The target was a DNA-binding transcriptional regulator of the XRE family, from Bacillota.

Target sequence (residues named without a prefix): MIVYDRLWNTMTQKGVTQYRLVVNGISHSTLARLKKNQTVNTDTLNKLCSILNCDIEEIVEYRAE

Starting antibody Fv (heavy chain H: and light chain L:, each numbered sequentially): VH: EVQLVQSGAEVKKPGESLKISCKGSGYTSTKYRDGWVRQMPGKGLEWMGIIFARDSDTRYSPSFQGQVTISADKSITTAYLQWSSLKASDTAMYYCARVKGYYDNYYAYWGQGTLVTVSS VL: DIVMTQTPLSSPVTLGQPASISCRSSQSVQNPSGNNLLSWLQQRPGQPPRLLIYKASNRASGVPDRFSGSGAGTDFTLKISRVEAEDVGVYYCMQSNKAPNTFGGGTKVEIK

Predicted structure:
Amino acid sequence: MIVYDRLWNTMTQKGVTQYRLVVNGISHSTLARLKKNQTVNTDTLNKLCSILNCDIEEIVEYRAE
Amino acid sequence: EVQLVQSGAEVKKPGESLKISCKGSGYTSTKYRDGWVRQMPGKGLEWMGIIFARDSDTRYSPSFQGQVTISADKSITTAYLQWSSLKASDTAMYYCARVKGYYDNYYAYWGQGTLVTVSS
Amino acid sequence: DIVMTQTPLSSPVTLGQPASISCRSSQSVQNPSGNNLLSWLQQRPGQPPRLLIYKASNRASGVPDRFSGSGAGTDFTLKISRVEAEDVGVYYCMQSNKAPNTFGGGTKVEIK
Repeated sequence: MIVYDRLWNTMTQKGVTQYRLVVNGISHSTLARLKKNQTVNTDTLNKLCSILNCDIEEIVEYRAE
Repeated sequence: EVQLVQSGAEVKKPGESLKISCKGSGYTSTKYRDGWVRQMPGKGLEWMGIIFARDSDTRYSPSFQGQVTISADKSITTAYLQWSSLKASDTAMYYCARVKGYYDNYYAYWGQGTLVTVSS
Repeated sequence: DIVMTQTPLSSPVTLGQPASISCRSSQSVQNPSGNNLLSWLQQRPGQPPRLLIYKASNRASGVPDRFSGSGAGTDFTLKISRVEAEDVGVYYCMQSNKAPNTFGGGTKVEIK
């Protein structure tokens, strides 16, 4: 299962708000999907890494079910 | 096993500079996050700030912004806490702590502490 | 800043009896994923802090099951079901949901 717990942790520690994500092109519907660990485009992952200046493993995690 | 080993106790005078270290072992990644925590004599814990070793991004508690410098040398897995001009009120125990895993927000690993004494 | 308030400040306890420590936050410590980013730390006399509980209720590796955490949002509890001599020390709650991270004032557990 792909989860985004790391995204929220990275944002908190870097002081990046959800509003700052929206201003930088992450739609509210995409945020809602991320909160629910639902499917997002890999382009969304590109944007998140760019906004946070981080690598993808700082945003997503695979958890064995 | 992950271990954090801090540099030894320091006795300093007001106005002197100081850089203390926290060396990690058991790590295989440069993406660790190290925090610094102050404990004044007989007092509780105070979060000073955190460094992201990957990009050297550093966040400070407002109480410590401009008072200290947090840095890292990821080639030797070492974090630093530095004062340019110590004050008597800097007398305290200083702990480094490392976030468990890559990106959790809790500190699973703690150094043994470095006692800094600043007196004339 | 999120203010963390611990009670009691001191908890003298008879060996083998339970202890209960409260931690309240001025704001929710729940993140967008629904996780409560609340940790409990133990500091034995003369030692560094040690992680006991993370995410409100998860025991850290090597922590005995007599330690349990509970709560959500702004109200959290650490329980020691049967206090042992080695449990003497100061216990801190810490939130990591918002920078700056903040600690409670500590609760001293001692044997009476």

All structures and effects on binding were predicted by computation, and none was measured in an experiment.

## Variant 1

A to L at position L:99, in CDR-L3, was a probable improvement in predicted binding. Alanine had only grazed T12, whereas the longer leucine packed against Q13 and G15, and H:I50 also came to rest on Q13. The added packing apparently outweighed the loss of light-chain hydrogen bonds to D5 and T12. This variant became the running best.

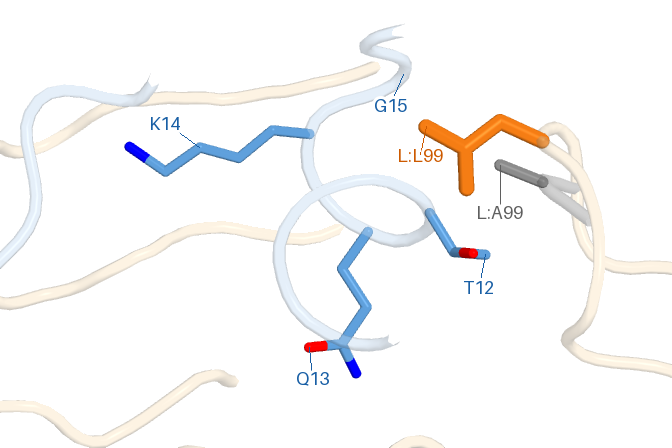
A to L at L:99 near T12, Q13, K14 and G15, with the old side chain gray, the new one orange and target residues blue. Only one of the repeated predictions is pictured each time, with dashes for its possible hydrogen bonds; the text follows the consensus of the predictions, so the two can differ.

## Variant 2

With Y to N at position H:103 and N to R at position H:105, both in CDR-H3, predicted binding went down sharply. H:Y103 had lain against R6, and both original residues had hydrogen-bonded to N9, the tyrosine through its backbone. The variant could not be placed reliably on the target, so no new contacts explained the drop. Both changes were discarded.

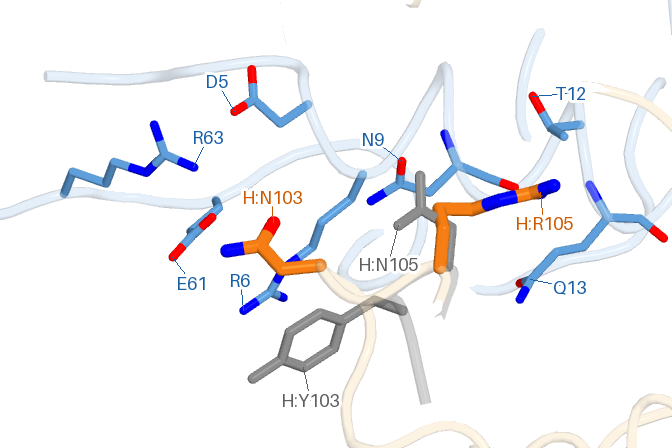
Y to N at H:103 and N to R at H:105, laid onto the earlier pose near R6, N9 and Q13.

## Variant 3

The bottom line on K to R at position H:31 and N to S at position L:31 was poorer predicted binding. In CDR-H1, arginine kept lysine's salt bridges to D55 and E57 but not its packing against D55. In CDR-L1, serine gave up faint contacts with W8 and N9, and nearby L:S33 lost its hydrogen bond to D5. Either change could have been responsible, and neither was kept.

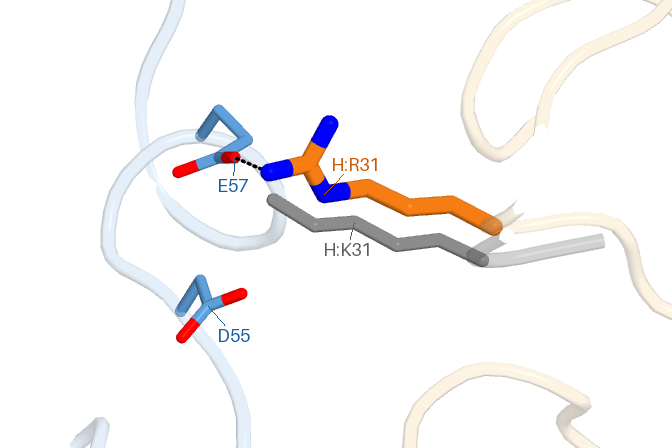
K to R at H:31, beside D55 and E57.

## Variant 4

Binding was modelled for F to V at position H:52, S to A at position L:33 and K to Q at position L:98, which together helped. The smaller valine in CDR-H2 still met Q13 but no longer K14. Alanine lacked serine's hydrogen bonds to D5 and W8, and L:98 stayed marginal at T12.

Elsewhere, H:R54 gained a salt bridge to E57, while H:K31 and H:R33 lost theirs to D55 and E58, respectively. This mixed exchange did not clearly explain the gain. All three changes were carried forward.

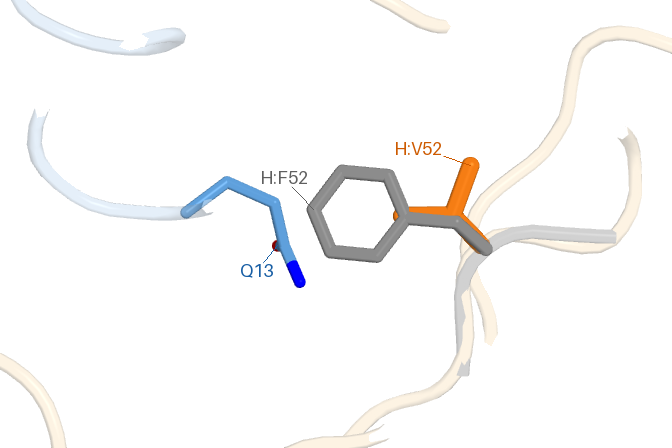
F to V at H:52 beside Q13, with the old binder laid onto the new pose.

## Variant 5

With V to L at position H:99 and L to Q at position L:37, the target was expected to be held more tightly. In CDR-H3, leucine reached Q13, where valine had made no stable contact, while L:37 only brushed N9 before and after. H:K31 and H:R33 also regained their lost salt bridges. Leucine's extra reach was a plausible cause, though it was not tested alone. Both changes joined the running best.

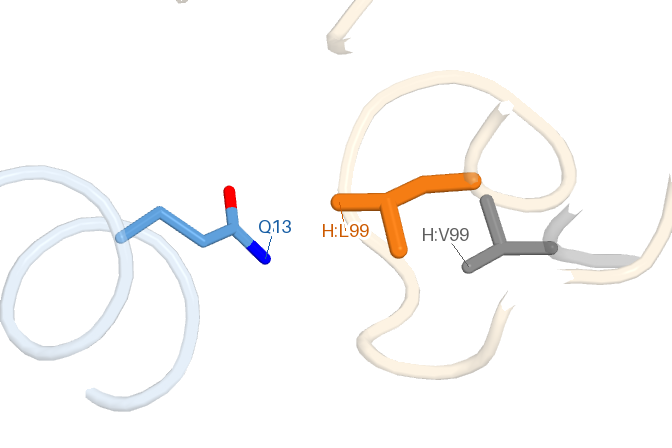
V to L at H:99, beside Q13.

## Variant 6

The predicted effect of R to A at position H:54, Y to P at position H:102 and D to T at position H:104, judged against the running best, was a large reduction in binding. From CDR-H2, H:R54 had formed salt bridges with D55 and E58, hydrogen-bonded to the N53 backbone and leaned on C54. Alanine did none of this.

The antibody took a different pose, in which the H:P102 backbone bonded to N46 and H:104 left Q13 for weak contacts with C54 and D55. The changes were dropped.

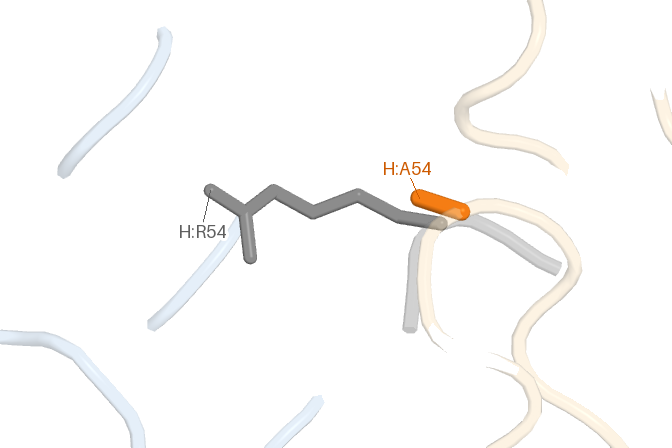
R to A at H:54, with the old binder laid onto the new pose.

## Variant 7

R to G at position H:54 with D to S at position H:104 was a probable severe impairment of modelled binding. Glycine, having no side chain, replaced none of arginine's contacts, and H:104 lost its backbone hydrogen bond to Q13. The salt bridges from H:K31 went too, suggesting a wider loosening at the target's acidic patch. The running best stood.

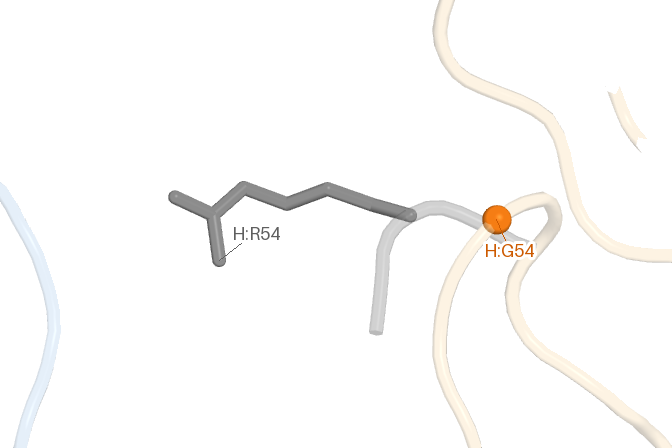
R to G at H:54, with the old binder laid onto the new pose.

## Variant 8

For D to T at position H:104 and V to L at position L:29, computed binding went up. Threonine kept the hydrogen bond to Q13, which came from the backbone and did not need aspartate's charge. L:29, in CDR-L1, had no lasting target contact in either form. H:D57 added packing against K14, but the contacts at the changed positions did not explain the gain. Both changes were kept.

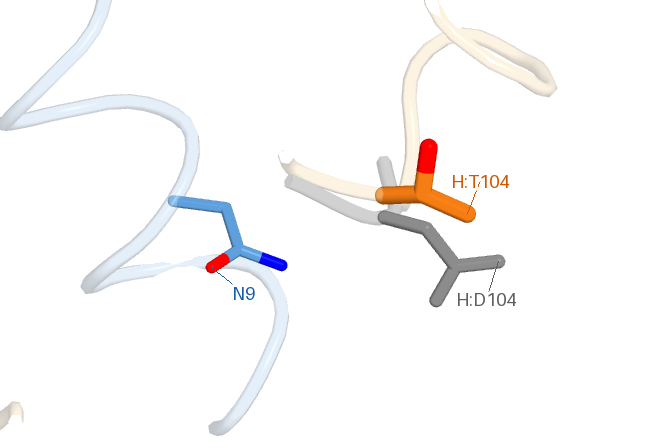
D to T at H:104, near N9.

## Variant 9

The verdict on P to I at position L:32 was much poorer predicted binding. Proline had rested against W8 and K35, and isoleucine kept both and added Q18, so the contacts did not account for the result. One possibility was that proline's rigid ring had held CDR-L1 in a useful shape. Proline stayed.

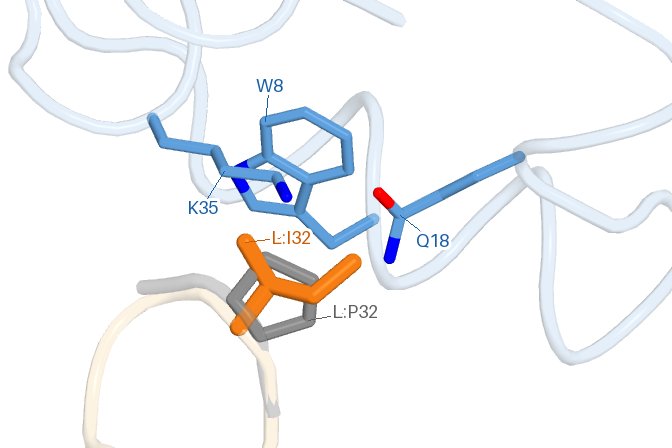
P to I at L:32, beside W8, Q18 and K35.

## Variant 10

Binding was computed for R to N at position H:33 and R to Y at position H:59, which together hurt it badly. Asparagine in CDR-H1 kept a hydrogen bond to Q13 but, being short and neutral, lost the bond to T10 and the salt bridge to E58.

Tyrosine in CDR-H2 preserved the K14 contacts, added G15 and removed a positive charge near R20. That looked harmless, making H:33 the likelier cause. Neither change was kept.

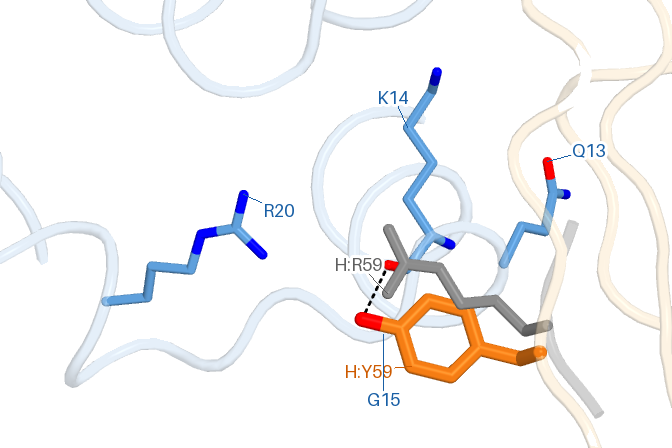
R to Y at H:59, near Q13, K14, G15 and R20.

## Variant 11

Had R to A at position H:54 been adopted alone, the target would have been held far more weakly, according to the prediction. The contacts with N53, C54, D55 and E58 vanished, and H:R33 lost its hydrogen bonds to T10 and Q13. This single change isolated the arginine's importance, probably as a long, positive anchor on an acidic surface. The arginine was retained.

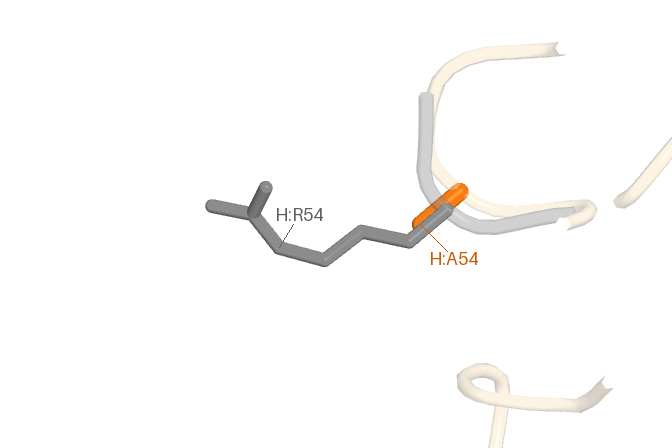
R to A at H:54, with the old binder laid onto the new pose.

## Variant 12

Against the running best, the computed effect of Y to F at position H:32, R to G at position H:54 and T to S at position H:104 was a steep reduction in binding. H:Y32 had made no consistent contact, and H:T104 had bonded to Q13 through its backbone. No trustworthy pose emerged, but removing H:R54 was the likeliest cause, given variant 11. All three changes were set aside.

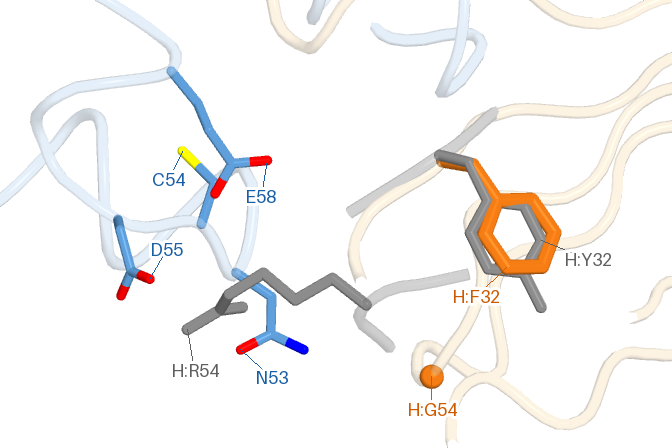
R to G at H:54 and Y to F at H:32, laid onto the earlier pose near N53, C54, D55 and E58.

## Variant 13

I to N at position H:50 with D to Q at position H:57, both in CDR-H2, was a probable impairment of predicted binding. Asparagine traded packing against Q13 for hydrogen bonds to it, while H:R33 and H:T104 lost theirs to the same residue. Neutral glutamine gave up aspartate's salt bridge and packing with K14. The new bonds seemingly did not repay these losses, and the running best was unchanged.

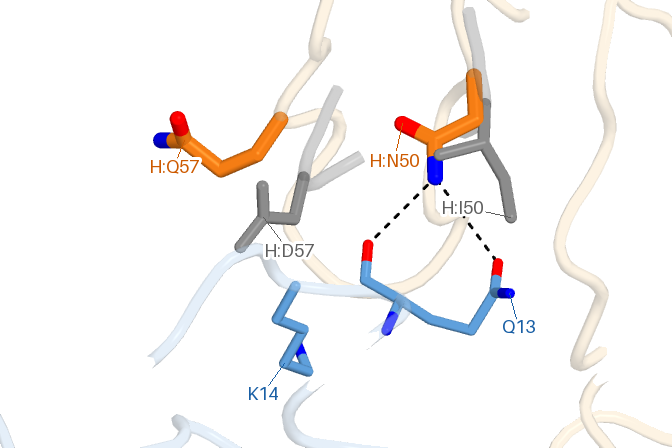
I to N at H:50 and D to Q at H:57, near Q13 and K14.

## Variant 14

With R to H at position H:33 and Q to Y at position L:98, expected binding went down a long way. Histidine, shorter and mostly uncharged, sat against Q13 without arginine's hydrogen bonds or its salt bridge to E58. L:98 only skimmed T12 either way. As in variant 10, suspicion fell on H:33, though it was not changed alone. The variant was rejected.

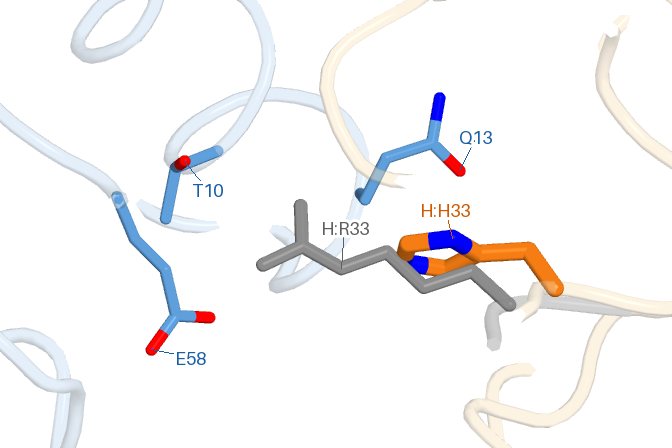
R to H at H:33, near T10, Q13 and E58.

## Variant 15

The bottom line on D to Q at position H:57 and N to Q at position L:97 was far poorer modelled binding. H:57 again lost its salt bridge to K14, and H:D55 lost its hydrogen bond to N53. L:97, in CDR-L3, remained at the edge of T12. Together with variant 13, this suggested that K14 favored a negative partner at H:57. Neither change was adopted.

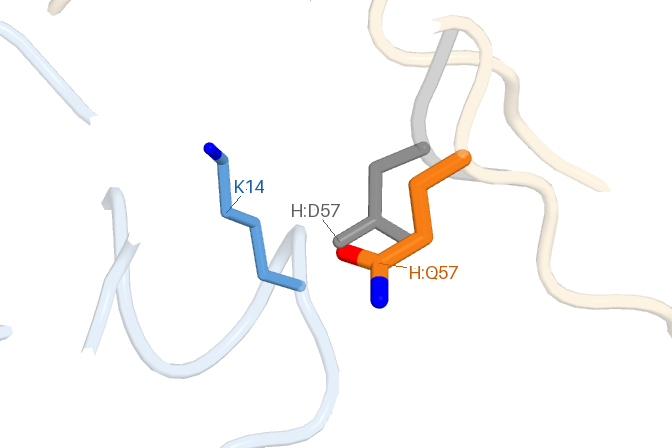
D to Q at H:57, beside K14.

## The final design

The best design overall was variant 8, which combined the changes from variants 1, 4, 5 and 8 and was predicted to bind far better than the start.

Final sequence: VH: EVQLVQSGAEVKKPGESLKISCKGSGYTSTKYRDGWVRQMPGKGLEWMGIIVARDSDTRYSPSFQGQVTISADKSITTAYLQWSSLKASDTAMYYCARLKGYYTNYYAYWGQGTLVTVSS VL: DIVMTQTPLSSPVTLGQPASISCRSSQSLQNPAGNNQLSWLQQRPGQPPRLLIYKASNRASGVPDRFSGSGAGTDFTLKISRVEAEDVGVYYCMQSNQLPNTFGGGTKVEIK

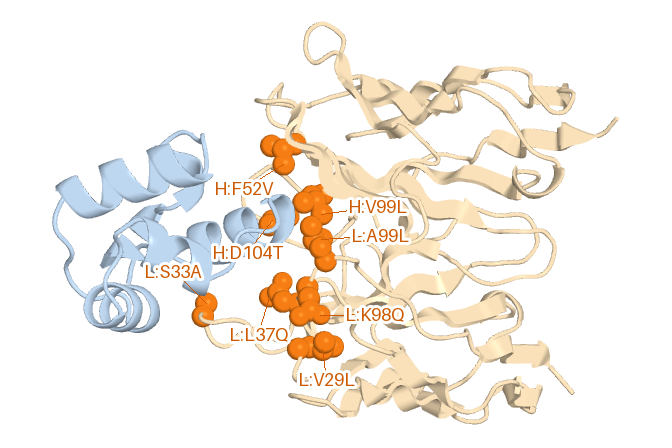
The whole final complex, with the target pale blue, the binder pale orange and side chains that differ from the start as orange spheres.

The predictions favored matched charges: H:K31, H:R33 and H:R54 against the acidic D55, E57 and E58, and H:D55 and H:D57 against K14. The evidence was firmest for arginine at H:54.

They also favored aliphatic side chains along T12, Q13 and K14, supplied in the final model by L:L99, H:I50, H:L99 and H:V52. H:Y103 and H:N105 covered R6 and N9, and L:P32 lay against W8 and K35.

The changes to avoid, by these predictions, were shortening or neutralizing H:R54 and putting isoleucine in place of L:P32. Combined changes argued less directly against removing the charge at H:33 or H:57, making H:50 polar, or replacing H:Y103 and H:N105 together. Added packing appeared most useful when the main charged residues and the CDR-L1 proline were left in place.